The target is the bacterial ribonuclease VapC. The site spans helical stretches around positions 15–30 and 65–75, plus neighbouring loops.

Target sequence: MRVFLLDVNVLIALIDPAHVQHDAAHDWFAAHGKQAWATCPLTENGVLRIVGHPRYPNSPGTPAEVAQLMKGLRILPGYVFWPDNISLLDIEMMDTERLLSSGQVTNSYLLALACAHKGQLATFDRRLVTDAVCGGAQGLHLIG

Starting nanobody: EVQLVESGGGLVQAGGSLRLSCVASGITLGDFFHAWYRQPPGNERDWVATIFESITWYADSVKGRFTVSRDNAKNTLYLQMNSLEPEDTATYYCWDFRYYIWGQGTLVTVSS

Every structure and outcome here comes from computation, so binding is predicted, never measured. Numbering runs sequentially along each chain, without an antibody scheme. Mutations are in the binder, and the residues they touch are the target's. Each candidate is built on, and compared with, the baseline: the best design so far.

## Candidate 1

Problem: Trp57 (CDR2) touches Pro17, Pro60 and Leu69; Tyr100 (CDR3) touches His26 and Ala30. Does Trp57Phe + Tyr100Phe affect binding?

Solution: It seems to: predicted binding weakens, and the baseline stays. No reliable pose emerges. Phenylalanine may cover too little of tryptophan's patch, though either mutation could be responsible.

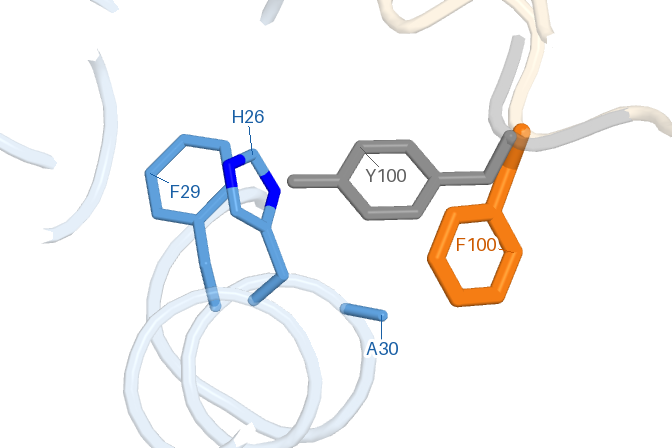
Tyr100Phe overlaid near His26 and Ala30, with the old side chain gray, the new orange and target residues blue. Only one of the repeated predictions is pictured each time, with dashes for its possible hydrogen bonds; the text goes by what most predictions agree on, which may be fewer bonds.

## Candidate 2

Problem: In CDR2, Phe52 touches Gln68, Leu69 and Gly72, while Glu53 grazes Gln68. In CDR3, Phe97 meets His26 and Arg98 grazes Leu76. Does Phe52Ile + Glu53Asp + Phe97Leu + Arg98Ser reduce affinity?

Solution: Yes, predicted affinity decreases, so all four are dropped. The pose is uncertain, and no single cause can be identified.

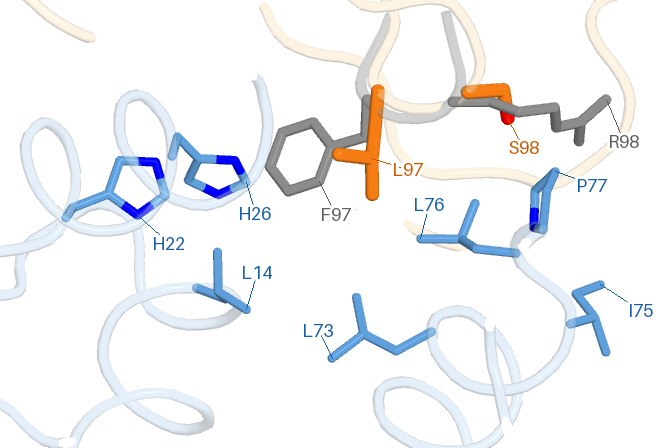
Phe97Leu + Arg98Ser near His26 and Leu76.

## Candidate 3

Problem: Phe52 and Ile55 (CDR2) share Gln68 and Leu69, also reaching Gly72 and Glu65 respectively. Judge Phe52Leu + Ile55Tyr: does binding drop?

Solution: Yes, it drops in the model, and the baseline stands. Placement is unreliable; perhaps leucine fits the helix less well than a flat ring.

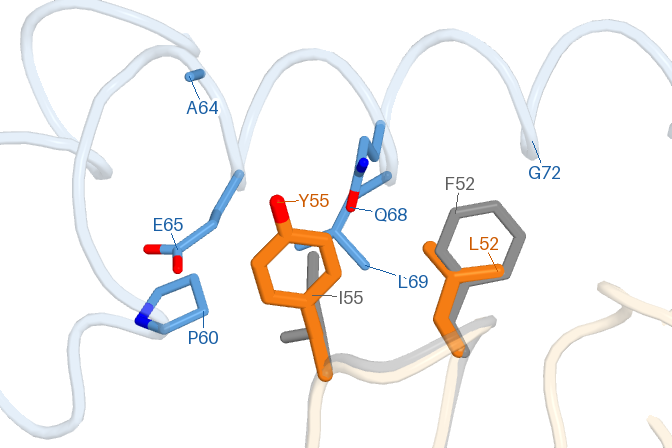
Phe52Leu + Ile55Tyr overlaid near Glu65, Gln68, Leu69 and Gly72.

## Candidate 4

Problem: Phe33 (CDR1) touches Leu69 and Gly72; Ile55 touches Glu65, Gln68 and Leu69. Arg98 grazes Leu76, and Tyr100 meets His26 and Ala30. Could Phe33Trp + Ile55Phe + Arg98Leu + Tyr100Arg give a tighter hold?

Solution: Yes, a tighter hold is predicted, and all four enter the baseline. Trp33 reaches Ile15 and Leu69, Phe55 covers Glu65 and Leu69, and Leu98 still only grazes Leu76. Arg100 forms a salt bridge with Asp27 and a hydrogen bond to His26's backbone. Larger rings and charge pairing plausibly help, but their shares are unknown.

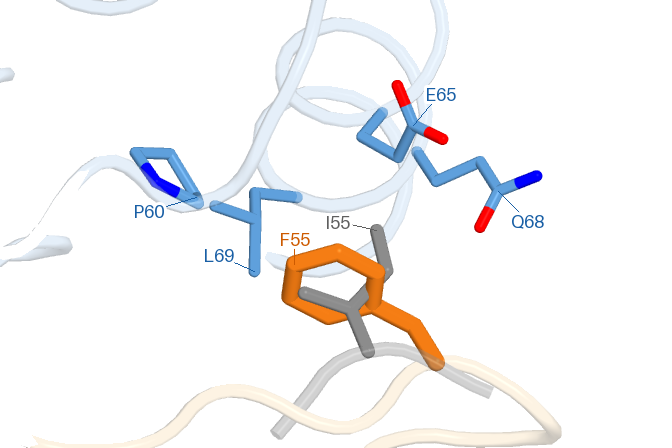
Ile55Phe near Pro60, Glu65 and Leu69.

## Candidate 5

Problem: Phe52 now rests on Gly72, and Phe55 on Glu65 and Leu69. Is the interaction likely to be reinforced by Phe52Leu + Phe55Gln?

Solution: No, it is predicted to be badly undermined, and both are discarded. No dependable pose appears. Removing two rings probably strips nonpolar cover from this helix.

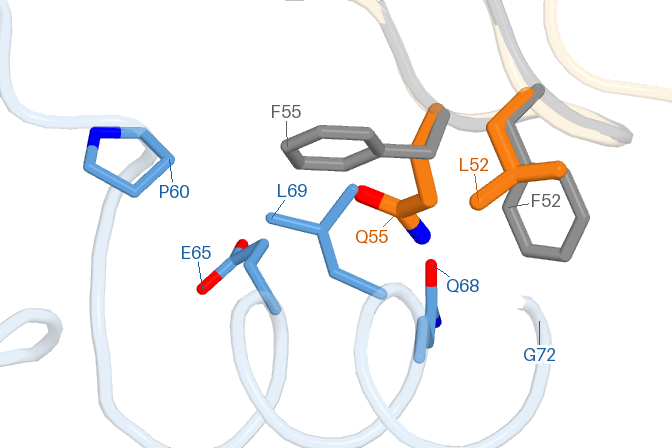
Phe52Leu + Phe55Gln overlaid near Glu65, Leu69 and Gly72.

## Candidate 6

Problem: Trp57 touches Ile15, Asp16, Pro17, Pro60 and Leu69 and hydrogen-bonds to Asn58's backbone; Leu98 grazes Leu76. Does Trp57Met + Leu98Val affect binding?

Solution: It seems to: predicted binding weakens sharply, and the baseline stays. The pose is unresolved. Methionine lacks tryptophan's broad face and NH donor, making it the likelier culprit.

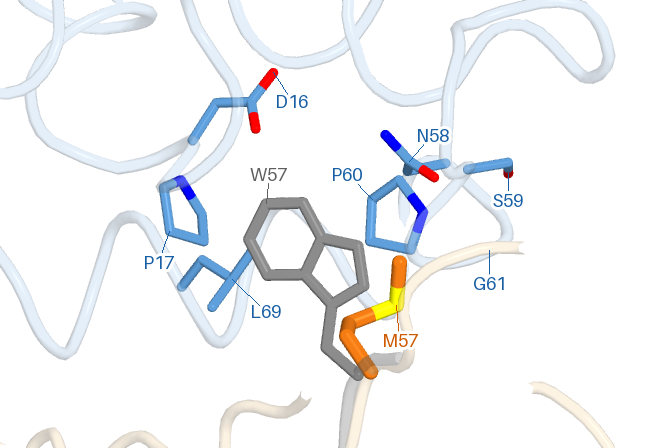
Trp57Met overlaid near Pro17, Asn58, Pro60 and Leu69.

## Candidate 7

Problem: Trp33 lies against Ile15 and Leu69, while the binder's Tyr58 (CDR2) brushes the target's Asn58. Does Trp33Ala + Tyr58Gln reduce affinity?

Solution: Yes, predicted affinity falls steeply, and neither is kept. There is no trustworthy pose, but alanine presumably leaves a gap between those hydrophobic residues.

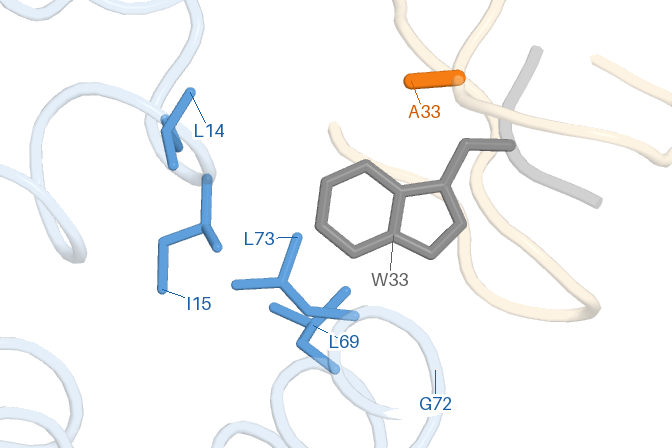
Trp33Ala near Ile15 and Leu69.

## Candidate 8

Problem: Phe32 (CDR1) touches Ile75; Phe97 touches His26 and Leu76. Judge Phe32Tyr + Phe97Leu: does binding drop?

Solution: No, modelled binding climbs, giving a new baseline. Tyr32 meets Leu76 and Leu97 keeps His26. The binder's Trp33, Trp47 and Phe52 gain His26, Ala18 and Leu73 respectively. Smaller Leu97 may let its neighbours settle, though it is not tested alone.

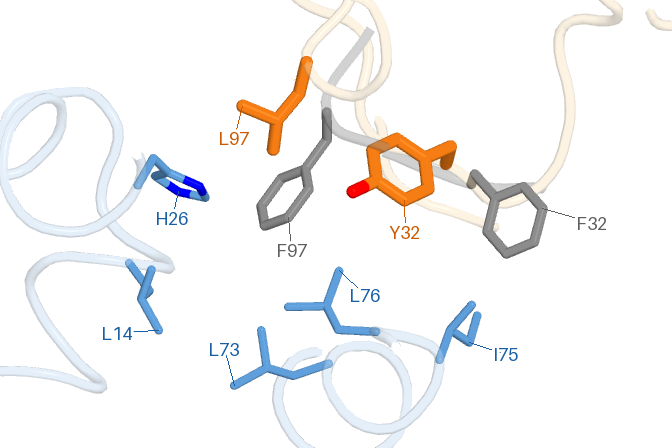
Phe32Tyr + Phe97Leu near His26, Ile75 and Leu76.

## Candidate 9

Problem: Leu29 and His34 (CDR1) make no lasting target contact. Could Leu29Phe + His34Asn give a tighter hold?

Solution: Yes, the computed hold is tighter, and both join the baseline. Neither new residue touches the target steadily, so contacts do not explain the gain.

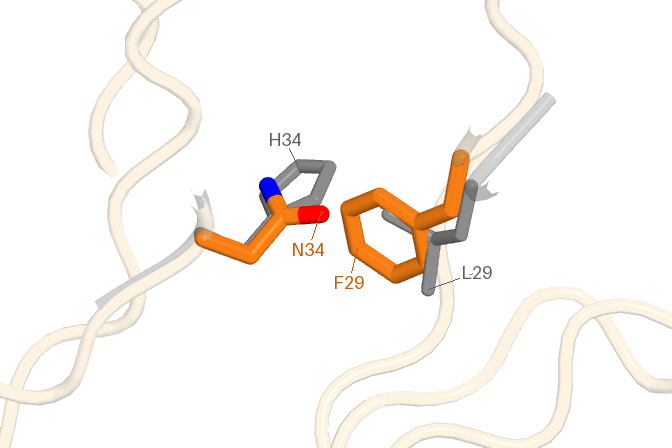
Leu29Phe + His34Asn overlaid, with no target residue close enough to draw.

## Candidate 10

Problem: Phe52 now spans Leu69, Gly72, Leu73 and Leu76. Is the interaction likely to be reinforced by Phe52Trp?

Solution: No, the prediction has it undermined, so Phe52 stays. Tryptophan retains only Gly72 and Leu73, and the binder's Phe55 trades Pro60 for Gln68. The larger ring probably fits less snugly over the glycine.

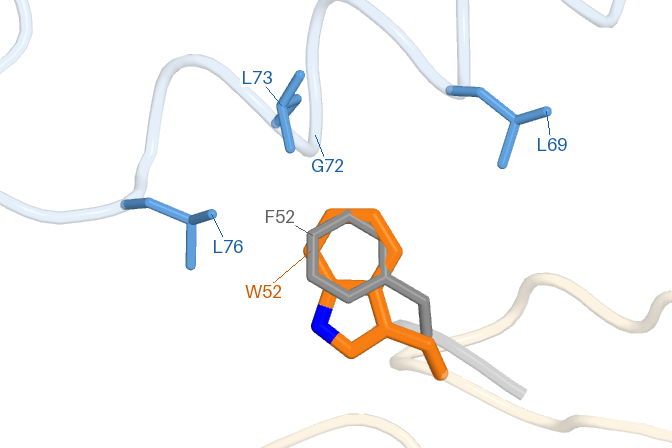
Phe52Trp near Leu69, Gly72, Leu73 and Leu76.

## Candidate 11

Problem: Tyr32 hydrogen-bonds to His26 and touches Leu76; Glu53 meets Gly72 and Ile75. Phe55 covers Pro60, Glu65 and Leu69, and Arg100 pairs with Asp27. Does Tyr32Phe + Glu53Gly + Phe55Tyr + Arg100Tyr affect binding?

Solution: It seems to: predicted binding weakens greatly, and the baseline stands. The pose is unreliable. Losing the salt bridge is one possible cause among several.

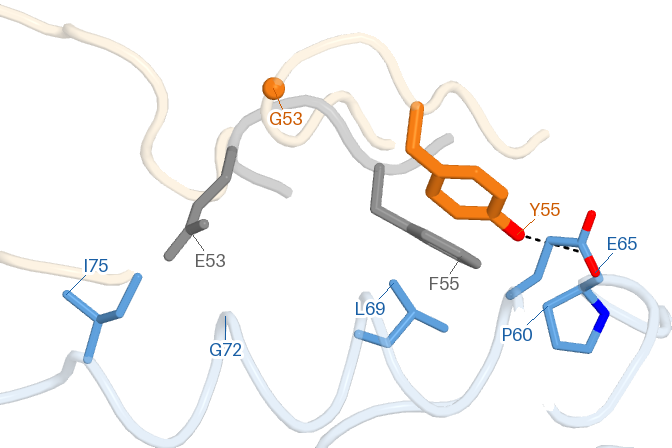
Phe55Tyr + Glu53Gly near Pro60, Glu65, Leu69, Gly72 and Ile75.

## Candidate 12

Problem: Thr50 (CDR2) touches Pro17, and Arg100 pairs with Asp27. Does Thr50Gly + Arg100Thr reduce affinity?

Solution: Yes, expected affinity decreases sharply, so both are dropped. No clear pose emerges. Glycine offers Pro17 no side chain and threonine offers Asp27 no charge; either loss could matter.

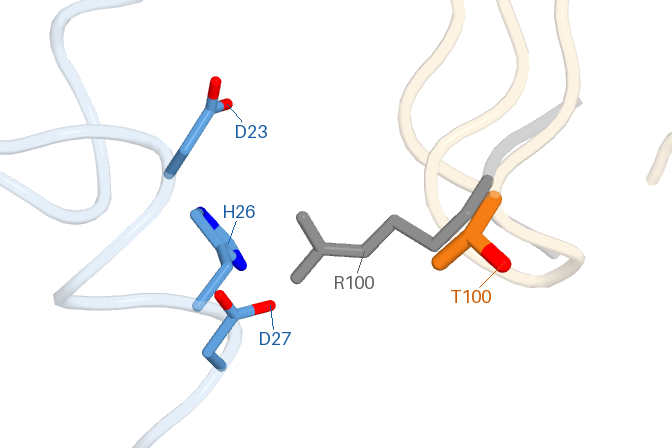
Arg100Thr overlaid near Asp23, His26 and Asp27.

## Candidate 13

Problem: Phe55 sits against Pro60, Glu65 and Leu69. Judge Phe55Arg: does binding drop?

Solution: Yes, it drops heavily in the model, and Phe55 stays. The pose is uncertain. Despite Glu65's negative charge, this patch appears to prefer a nonpolar partner.

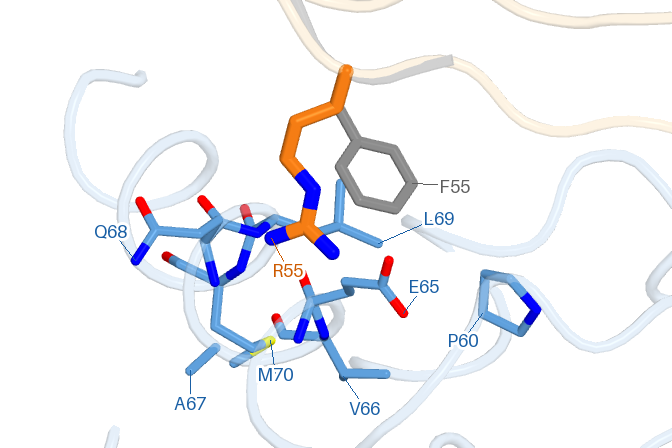
Phe55Arg overlaid near Pro60, Glu65 and Leu69.

## Candidate 14

Problem: Tyr32 lies against His26 and Leu76, hydrogen-bonding to the former. Could Tyr32His give a tighter hold?

Solution: No, a much looser hold is predicted, and the baseline stays. His32 makes no lasting contact, and the binder's Trp33 moves from His26 and Leu76 to Leu69 and Gly72. Histidine may be too small and polar here.

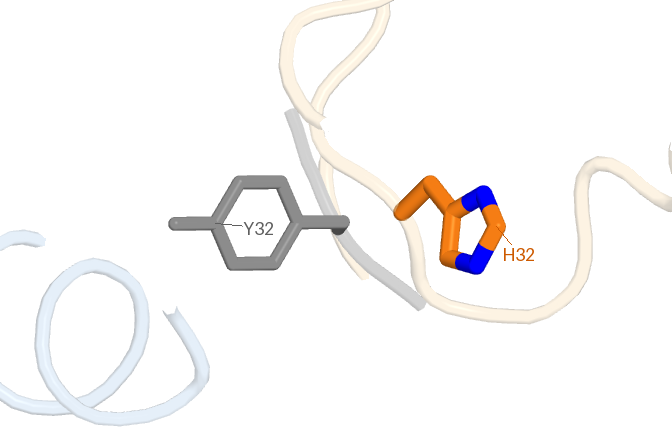
Tyr32His overlaid, with no target residue close enough to draw.

## Candidate 15

Problem: Tyr32 meets His26 and Leu76. Trp57 spans Ile15, Asp16, Pro17, Pro60 and Leu69 and bonds to Asn58's backbone. Is the interaction likely to be reinforced by Tyr32Phe + Trp57Phe?

Solution: No, it is computed to be severely undermined, and the pair is discarded. No reliable pose forms. Each mutation removes a hydrogen-bonding group, and Phe57 also offers less surface.

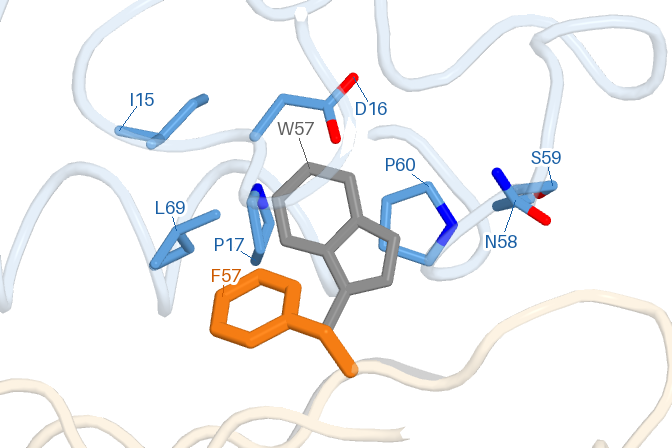
Trp57Phe overlaid near Pro17, Asn58, Pro60 and Leu69.

## Candidate 16

Problem: Phe52 covers Leu69, Gly72, Leu73 and Leu76; Leu97 touches His26. Does Phe52Ala + Leu97Tyr affect binding?

Solution: It seems to: predicted binding weakens, so neither is kept. Tyr97 adds a hydrogen bond to His22, but Ala52 has no steady contact and the binder's Tyr32 leaves His26. The new bond apparently cannot offset the lost packing.

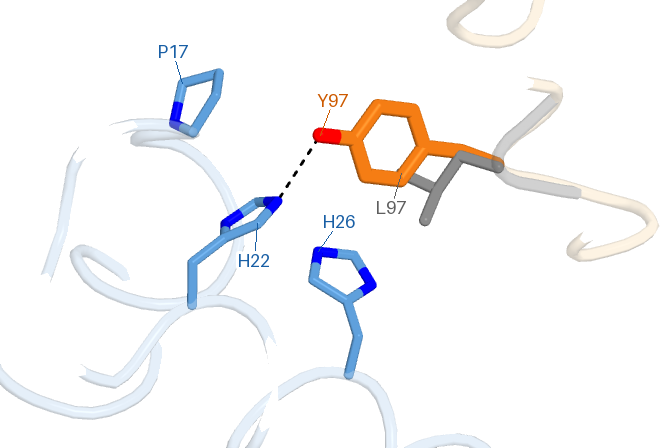
Leu97Tyr overlaid near His22 and His26.

## Candidate 17

Problem: Tyr32 hydrogen-bonds to His26 and rests on Leu76. Does Tyr32Phe alone reduce affinity?

Solution: No, predicted affinity increases, and this becomes the baseline. The pose shifts: Phe32 lies against Leu73, Ile75 and Leu76, while the binder's Trp33 gains Pro17, Leu69 and a hydrogen bond to Ile15's backbone. Hydrophobic packing seems to outweigh the lost His26 bond. Candidate 15 differs only by Trp57Phe, which implicates that mutation in its decline.

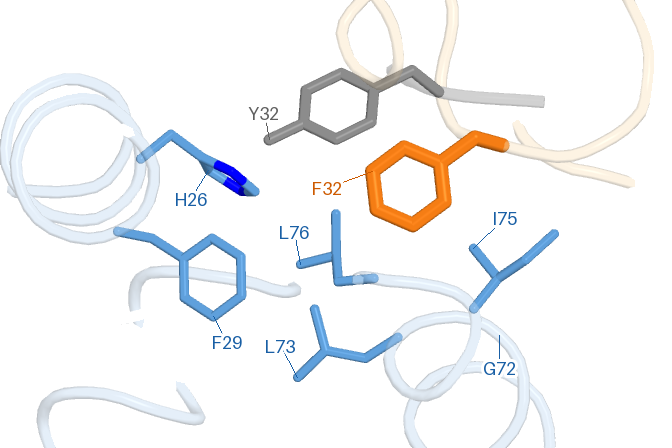
Tyr32Phe near His26, Leu73, Ile75 and Leu76.

## What the target wants

Candidate 17 is the best overall, with a confidently modelled interface and far better predicted binding than the start. It carries Leu29Phe + Phe33Trp + His34Asn + Ile55Phe + Phe97Leu + Arg98Leu + Tyr100Arg, with position 32 back at phenylalanine.

Final sequence: EVQLVESGGGLVQAGGSLRLSCVASGITFGDFWNAWYRQPPGNERDWVATIFESFTWYADSVKGRFTVSRDNAKNTLYLQMNSLEPEDTATYYCWDLLYRIWGQGTLVTVSS

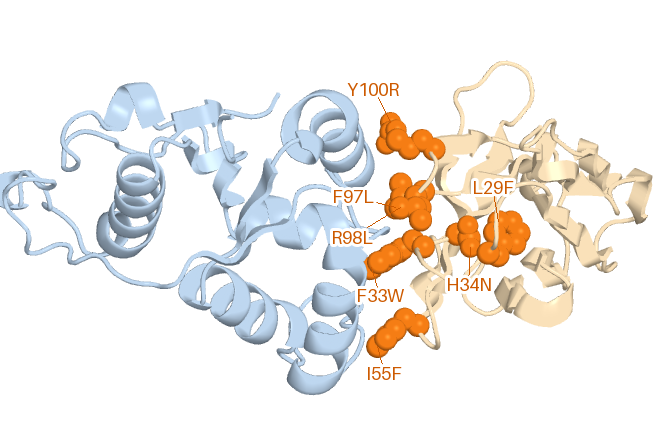
The final complex, with the target pale blue, the binder pale orange and side chains differing from the start as orange spheres.

The predictions favor an aromatic binder face over the target's hydrophobic patch: Phe32 on Leu73, Ile75 and Leu76; Trp33 on Ile15 and Leu69; Phe52 on Leu69 and Gly72; Phe55 on Pro60 and Leu69; and Trp57 on Pro17 and Leu69. At the polar edge they favor Leu97 against His26 and positively charged Arg100 opposite Asp27, although the evidence for these two and Trp33 comes only from combined mutations.

They argue against histidine at binder position 32, tryptophan at 52, arginine at 55 and phenylalanine at 57. Shrinking 33 or 52, or removing the charge at 100, also looks risky. Here the predictions favor well-fitting rings over simply adding bulk or hydrogen bonds.